The target here is alkyl hydroperoxide reductase subunit C, part of a bacterial enzyme system that breaks down peroxides; the chain shown may be only one domain of it. The binder is a nanobody, a single antibody domain that usually grips its target with three loops, CDR1, CDR2 and CDR3. Its residues are numbered sequentially along the chain, not by an antibody scheme.

Target sequence: MRSVFIIDPNKKVRLTITYPASTGRNFAEVLRVLDSLQLTDEHKLATPVNWQDGDDCIIVPAVSNEEAKTLFPEGWDEQKPYLRLVKQPKRS

Starting design: EVQLVESGGGLVQAGESLRLSCAASGSSISDYLVGWYRQPPGKQREGVAAIWPRGGTRYAESVKGRFAISKANAKNTVYLQMNSLRPEDTAVYYCKVVDYYYGYWGQGTQVTVSS

This is the structural model for those sequences.
């Protein structure tokens, strides 16, 4: 068994992936998770399933629609009450 | 779990200023989206201002140019400077810290603006 750990600057483990010895690691996936963590830490959005950098992001459940009107005045695409999509913010 | 305590509310005259504070404990606010919300009498809670982890801000149109949100990460505190107050700013003001599933609210501080 081999494991990959992503540890943030505050020494918190953010991701663990454990591989069978016969399966090589996928470092593109590690980099994808890093992109997601940096985006979501900065903007307090979430990334949907199969997200790639540049794709739409999710307004987190802790933000109600009334609150989102102030945070996202441009609006969002509400596919379901729990799945509200916004364009990925520009990287800082 | 994050615990929030608002302070700085009170009774003021129109045109005056107040500074609200939201002191956090249990976690560092530097990693959160923090907002100020208000509930006017008989109305629903509405957004006032928000500050993002790296300092970006957003304001409700009704308060732009009069209110300023800021934070002091070393004091684990978020502020709302409220200038040129109007009677319609009368409300209970709440701070909120946003995580993925959880929003943590303070208990609120009353601001009353008389004409």

Every structure and binding effect described below is a computed estimate, and only experiments could confirm it.

In the starting model, all three loops reached the target. From CDR1, L33 packed on the target's K44 and L71, while the backbone of D31 hydrogen-bonded to K44. From CDR2, W52 lay against H43 and L71, R54 formed a salt bridge with E42, and R58 formed one with E74. From CDR3, K96 paired with E67, V98 packed on V63, and Y100 and Y101 rested on a mostly apolar patch around A46, V60 and P61. Two framework residues, Y37 and W105, also packed on E67. The target surface was therefore mixed: acidic side chains, one prominent lysine (K44), and greasy ground between them.

## Mutant 1: Y32M

The first swap was Y to M at position 32 in CDR1. The tyrosine only grazed the target's K44. Carrying Y32M, the complex with the target was predicted to be more stable than the best design so far, so the swap was kept. M32 grazed K44 just as lightly. The visible changes were in CDR3: D99 now formed a salt bridge with K44, and Y100 left A46 and V60 to pack on T40 and hydrogen-bond to R14. That new charge pairing may explain the gain, though the contacts at position 32 itself do not.

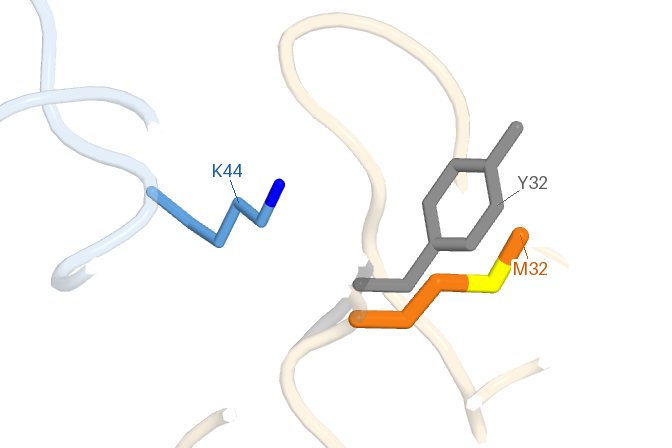
Y32M beside the target's K44, with the old side chain in gray, the new one in orange and the target in blue. These views use one predicted model apiece and draw its polar contacts as dashes; a bond that most other predictions lack is treated as absent in the text.

## Mutant 2: A50I and Y59D

Two CDR2 residues changed together: A to I at position 50, and Y to D at position 59. A50 lightly touched L71 of the target, and Y59 lightly touched T70. Binding-wise, the double mutant was predicted to be severely impaired, and neither swap was kept. The model could not place the new complex with confidence, so there were no new contacts to read. Isoleucine may have been too bulky for a spot that held alanine, but the aspartate could equally be to blame.

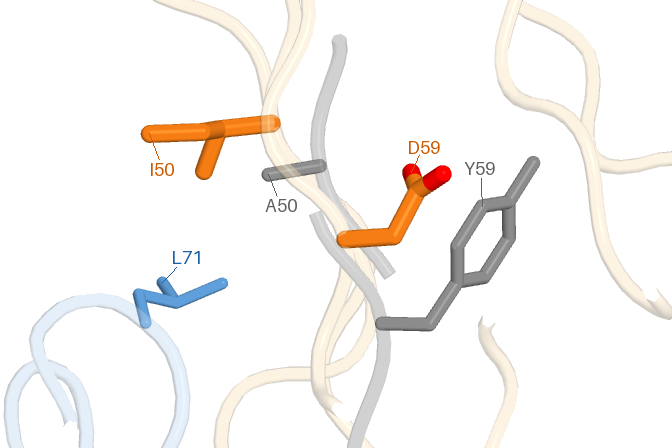
A50I and Y59D, shown with the target's L71.

## Mutant 3: L33Y and Y100S

This mutant paired L to Y at position 33 in CDR1 with Y to S at position 100 in CDR3. L33 packed on the target's K44 and L71; Y100 packed on T40 and D41 and hydrogen-bonded to R14 and D41. According to the structural model, the pair decreased binding to the target by a large margin, and the best design so far stood. No trustworthy placement emerged. One swap enlarged a buried-looking apolar residue and the other trimmed an aromatic one, and this test could not separate them.

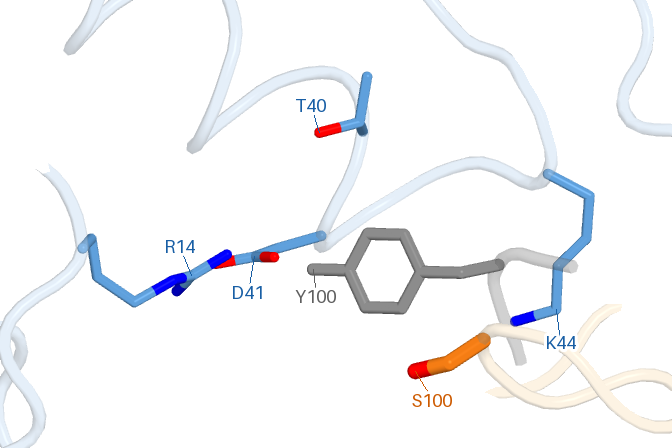
Y100S, from the double mutant, near the target's R14, T40, D41 and K44.

## Mutant 4: W52F and Y101R

Here W became F at position 52 in CDR2, and Y became R at position 101 in CDR3. W52 packed on the target's H43 and L71, and its side chain hydrogen-bonded to the backbone of H43. Y101 packed on A46 and P61. Carrying both swaps, the complex was predicted to be about as stable as the best design so far, which was left unchanged. F52 kept the packing but lost the hydrogen bond, and R101 merely brushed A62. Nearby, R58 shifted from P73 and E74 to T70 and L71. Phenylalanine's preserved aromatic surface probably helped the complex tolerate the change.

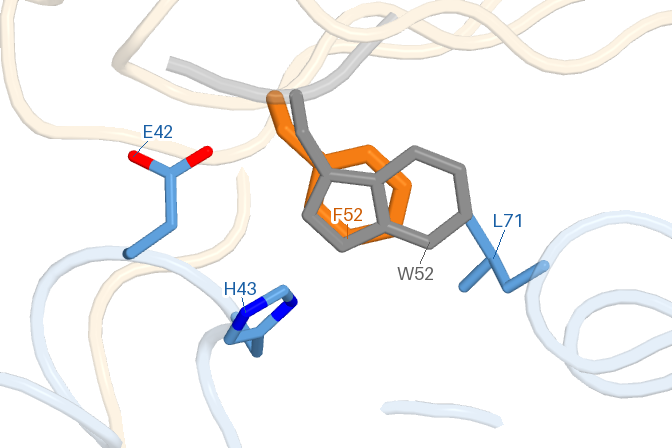
W52F, from the double mutant, against the target's E42, H43 and L71.

## Mutant 5: L33I and R58Q

Position 33 changed from L to I, and position 58 in CDR2 from R to Q. L33 packed on the target's K44 and L71. R58 packed on P73, formed a salt bridge with E74 and hydrogen-bonded to the backbone of L71. Binding-wise, this mutant was predicted to be severely impaired, and both swaps were dropped. The binder's position could no longer be modelled reliably. Glutamine carries no charge to pair with E74, but the reshaped side chain at 33 may have mattered as much.

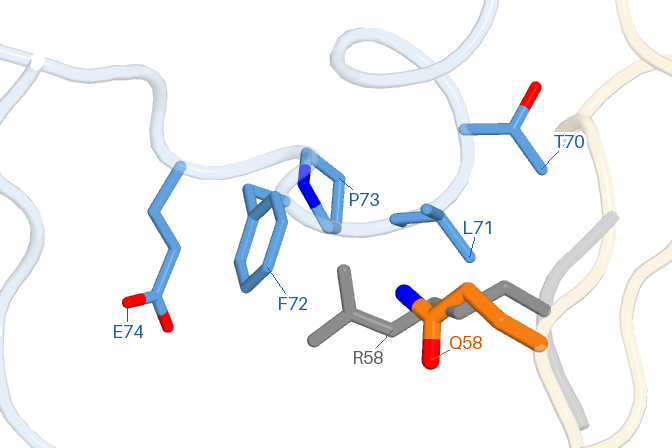
R58Q, from the double mutant, near the target's T70, L71, F72, P73 and E74.

## Mutant 6: R58L and D99L

Two charged residues became leucine: R to L at position 58 and D to L at position 99 in CDR3. R58 held the contacts just described with L71, P73 and E74, while D99 formed its salt bridge with K44. According to the structural model, the pair sharply decreased binding to the target, so neither was carried forward. The prediction left the new interface unresolved. Both swaps removed a charge that had faced an opposite one on the target, a plausible shared cause.

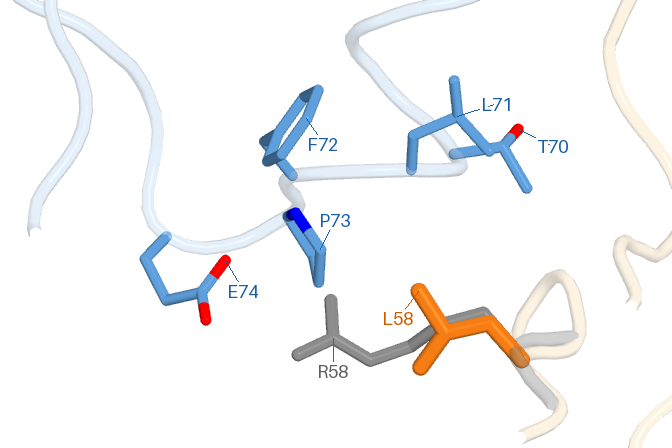
R58L, from the double mutant, laid onto the earlier design's pose beside the target's T70, L71, F72, P73 and E74.

## Mutant 7: K96Y and D99Q

Both swaps fell in CDR3: K to Y at position 96 and D to Q at position 99. K96 formed a salt bridge with the target's E67, packed on it, and hydrogen-bonded to the backbone of A62. D99 was paired with K44. Carrying these swaps, the complex was predicted to be far less stable than the best design so far, which remained in place. No new contacts could be assigned with confidence. Again two opposite-charge pairings were removed at once, so the loss cannot be divided between them.

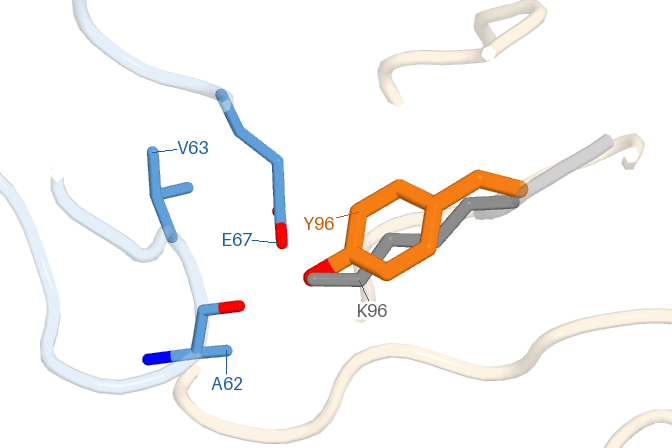
K96Y, from the double mutant, laid onto the earlier design's pose near the target's A62, V63 and E67.

## Mutant 8: R54W and R58Y

Two CDR2 arginines were replaced by aromatics: R to W at position 54 and R to Y at position 58. R54 packed on the target's E42 and formed a salt bridge with it, helped by a backbone hydrogen bond to the same residue. R58 held L71, P73 and E74. Binding-wise, the double mutant was predicted to be severely impaired, and it was set aside. The model did not settle on a credible arrangement. Neutral aromatic rings cannot replace positive charges facing E42 and E74, which may be the reason.

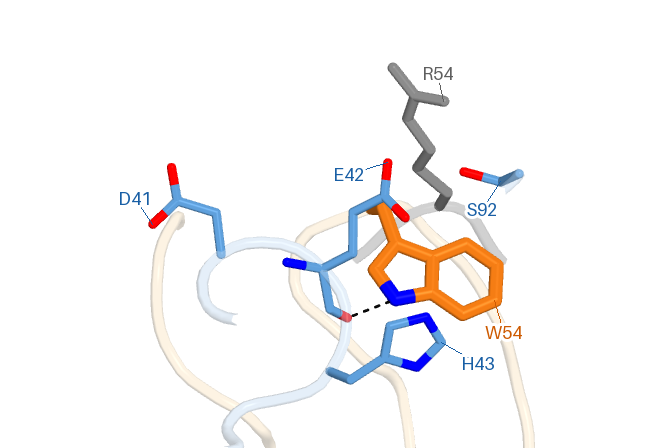
R54W, from the double mutant, near the target's D41, E42, H43 and S92.

## Mutant 9: R58K

This time R to K at position 58 was tested alone. The arginine packed on the target's P73, hydrogen-bonded to the backbone of L71 and formed a salt bridge with E74. According to the structural model, R58K left binding to the target essentially unaffected, and arginine stayed in the best design so far. K58 kept the contacts with L71 and P73 but not the salt bridge. Lysine is also long and positively charged, which may be why it was tolerated here.

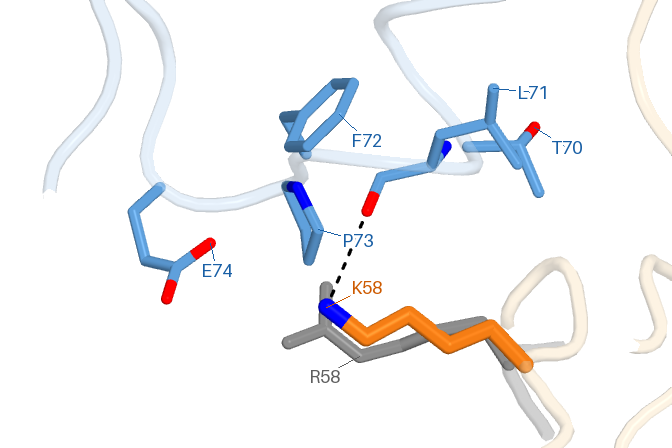
R58K beside the target's T70, L71, F72, P73 and E74.

## Mutant 10: Y100G

Y became G at position 100, removing the whole side chain. The tyrosine had packed on the target's T40 and D41 and hydrogen-bonded to R14 and D41. Carrying Y100G, the complex was predicted to be about as stable as the best design so far, so the swap was not adopted. G100 only grazed K44 and V60. The lost contacts would suggest a penalty, and the listed contacts do not explain its absence. Perhaps the tyrosine's contacts were worth little overall.

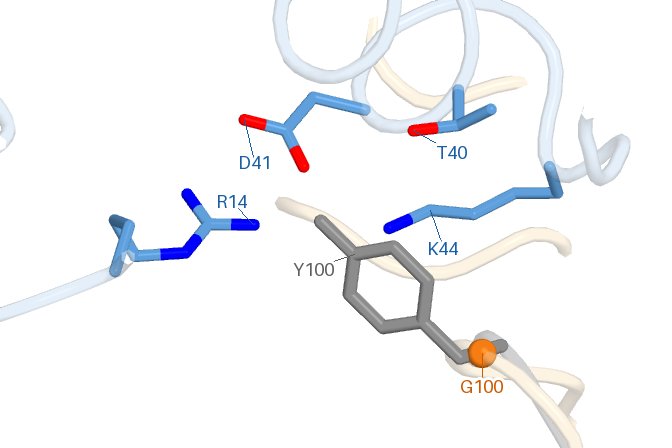
Y100G near the target's R14, T40, D41 and K44.

## Mutant 11: Y102T

Further along CDR3, Y was swapped for T at position 102. The tyrosine did no more than brush the target's A62. Binding-wise, Y102T was predicted to be essentially unchanged, and tyrosine was retained. T102 brushed A62 in the same way. With so little contact to begin with, a smaller side chain probably had little to lose.

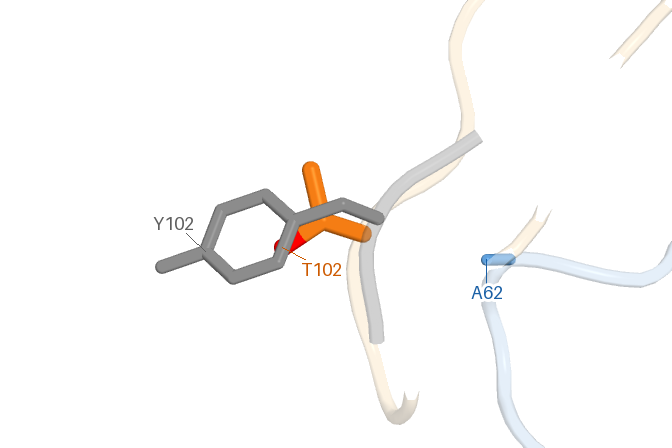
Y102T beside the target's A62.

## Mutant 12: D99E and Y100F

Neighboring CDR3 residues changed: D to E at position 99 and Y to F at position 100. D99 was paired with the target's K44; Y100 contacted R14, T40 and D41. According to the structural model, the pair decreased binding to the target, and neither swap was kept. E99 lost the salt bridge and only skimmed V60 and A62. F100 moved to A46, V60 and P61, with a backbone hydrogen bond to A62. Glutamate has the same charge but is longer, so the lost pairing may reflect poor fit. The change at 100 could also have contributed.

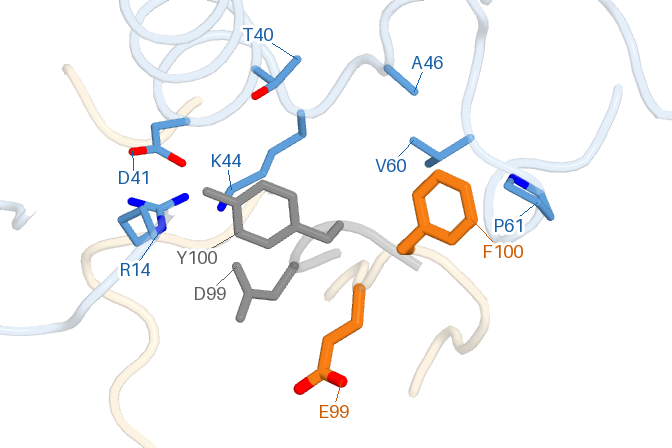
D99E and Y100F near the target's R14, T40, D41, K44, A46, V60 and P61.

## Mutant 13: Y100H and Y101F

The next pair was Y to H at position 100 and Y to F at position 101. Y100 contacted the target's R14, T40 and D41, and Y101 packed on A46 and P61. Carrying both swaps, the complex was predicted to be more stable than the best design so far, and both were carried forward. H100 kept its packing on T40 and D41 and its hydrogen bond to D41, but lost the one to R14. F101 added V60 to its packing. Losing a polar hydroxyl may suit that apolar patch, although the two swaps were never separated.

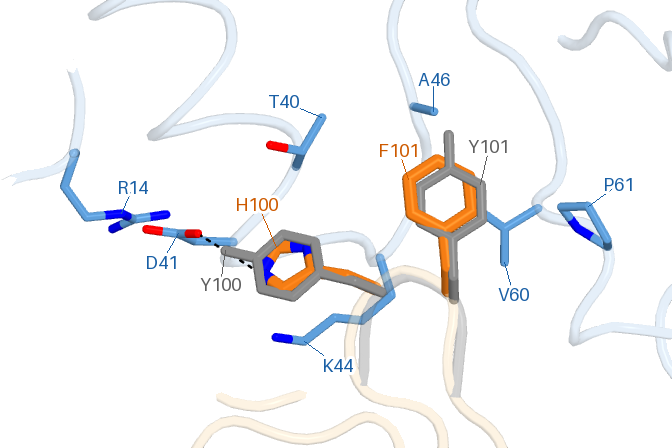
Y100H and Y101F near the target's R14, T40, D41, K44, A46, V60 and P61.

## Mutant 14: M32Y and W52F

M returned to the original Y at position 32, and W again became F at position 52. M32 grazed the target's K44; W52 packed on H43 and L71 and hydrogen-bonded to the backbone of H43. Binding-wise, this mutant was predicted to be about the same, so M32 and W52 stayed. Y32 still grazed K44, while F52 packed on E42 and H43. R58 also moved from P73 toward T70 and L71. An aromatic ring at 52 again seemed sufficient, and the earlier benefit of M32 may depend on the rest of the design.

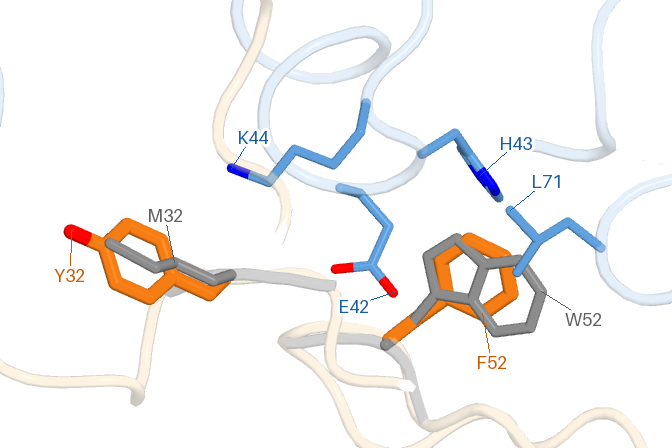
W52F and M32Y beside the target's E42, H43, K44 and L71.

## Mutant 15: R54H and V98W

R became H at position 54, and V became W at position 98 in CDR3. R54 was bound to the target's E42 and hydrogen-bonded to S92; V98 packed on V63. According to the structural model, the pair greatly decreased binding to the target, and it was discarded. The new contacts could not be modelled dependably. Tryptophan is much larger than valine and may not have fitted, but the shorter, more weakly basic histidine is also a candidate.

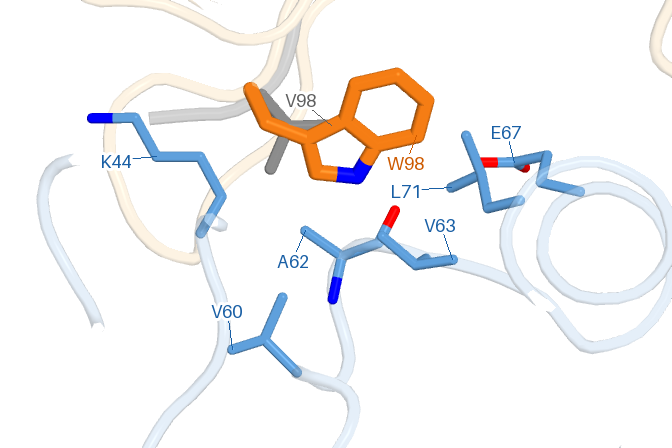
V98W, from the double mutant, laid onto the earlier design's pose near the target's K44, V60, A62, V63, E67 and L71.

## Mutant 16: L33F

L was swapped for F at position 33, with nothing else altered. The leucine packed on the target's K44 and L71. Carrying L33F, the complex was predicted to be far less stable than the best design so far, so leucine stayed. The modelled interface was too uncertain to interpret. Phenylalanine is apolar too, so greasiness alone was evidently not enough; its larger, flat ring may not fit the space leucine fills.

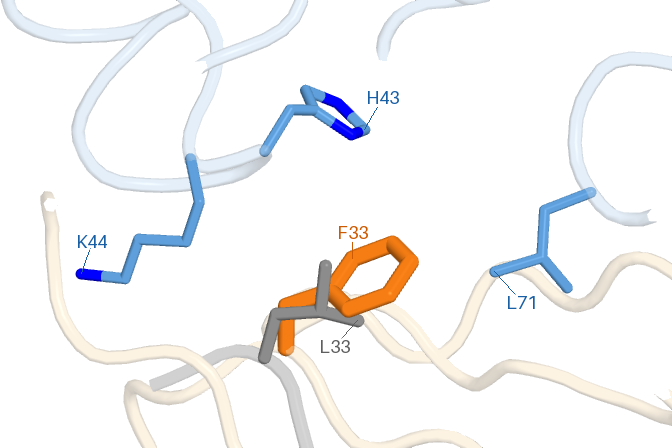
L33F near the target's H43, K44 and L71.

## Mutant 17: A50V and Y102P

A became V at position 50, and Y became P at position 102. Both old residues made only light contact, A50 with the target's L71 and Y102 with A62. Binding-wise, the double mutant was predicted to be severely impaired, and neither swap was retained. No dependable pose was available. Valine adds bulk where alanine was small, while proline restricts the backbone of the loop; either could be responsible.

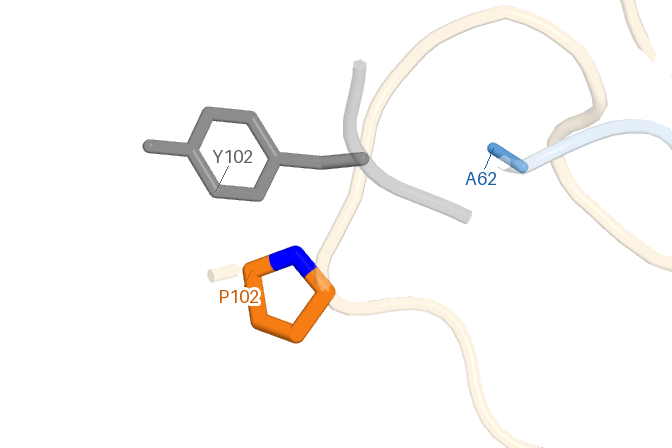
Y102P, from the double mutant, laid onto the earlier design's pose beside the target's A62.

## Mutant 18: Y102F

Position 102 was tested alone again, this time Y to F. The tyrosine lightly touched the target's A62. According to the structural model, Y102F left binding to the target about the same, and the best design so far kept its tyrosine. F102 touched A62 just as lightly. The hydroxyl it lacks had no recorded hydrogen bond to the target, which fits the small effect.

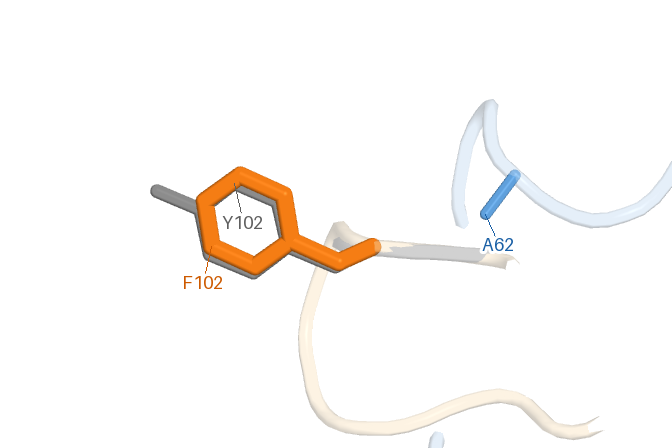
Y102F beside the target's A62.

## Mutant 19: R54K and H100M

R became K at position 54, and H became M at position 100. R54 paired with the target's E42 and hydrogen-bonded to S92; H100 packed on T40 and D41 and hydrogen-bonded to D41. Carrying both swaps, the complex was predicted to be less stable than the best design so far, and neither was adopted. K54 kept the salt bridge with E42 but lost the hydrogen bonds. M100 packed on K44 instead. Methionine cannot replace histidine's hydrogen bond to D41, though the change at 54 may also have contributed.

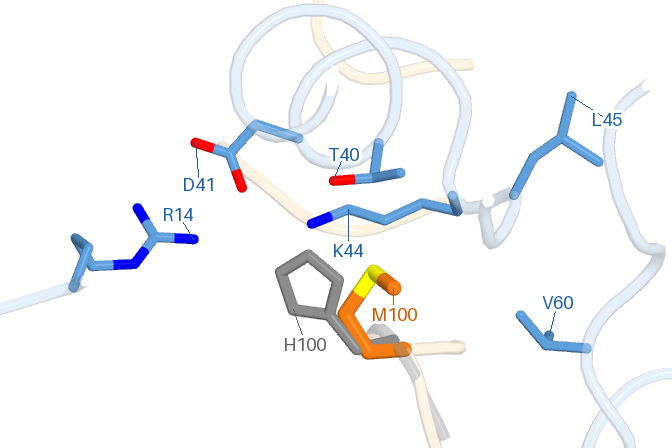
H100M, from the double mutant, near the target's R14, T40, D41, K44, L45 and V60.

## The final design

The overall best was the mutant carrying Y32M, Y100H and Y101F. It was predicted to bind far better than the starting design, with moderate confidence in its modelled interface.

Final design: EVQLVESGGGLVQAGESLRLSCAASGSSISDMLVGWYRQPPGKQREGVAAIWPRGGTRYAESVKGRFAISKANAKNTVYLQMNSLRPEDTAVYYCKVVDHFYGYWGQGTQVTVSS

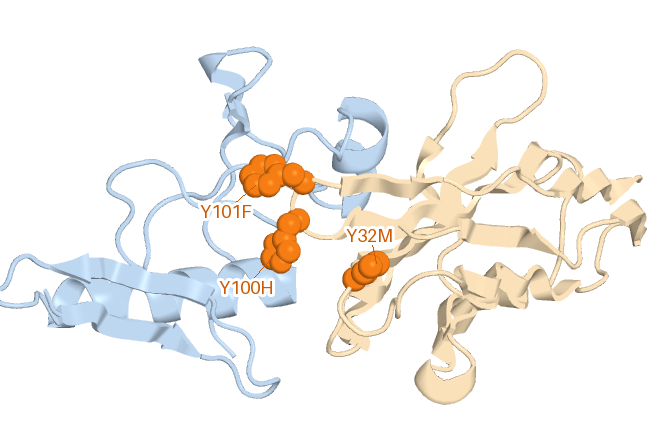
The whole final complex, with the target in pale blue, the binder in pale orange and the side chains that differ from the start as orange spheres.

## What this target wants from a binder

The predictions favor a binder that matches the target's charges while fitting closely against its apolar ground. The clearest lesson is at position 33: leucine suits the spot over K44 and L71, and phenylalanine alone was heavily penalized. Tyrosine and isoleucine also appeared in failing pairs. Position 50 probably needs to stay small, though both larger residues were tested alongside other swaps.

Positive side chains are favored at 54, facing E42, at 58, near L71, P73 and E74, and at 96, facing E67. At 58, lysine did as well as arginine, while the uncharged replacements all came in losing pairs. At 54, lysine kept the salt bridge but belonged to a weaker pair, so arginine remains the safer choice. Aspartate at 99 suits K44; even glutamate lost that pairing, although no swap there was tested alone.

An aromatic residue at 52 works over H43, and phenylalanine seems adequate. Small, apolar valine at 98 is a sensible match for V63. Phenylalanine at 101 suits A46, V60 and P61, though arginine was tolerated there in one pair. Position 100 is harder to read: histidine appeared in the best design, yet glycine was tolerated in an earlier one. Position 102 has room for change, with proline a doubtful choice. Above all, the predictions advise against removing charges that face E42, K44 or E67, and against forcing bulk into the tight spot at 33.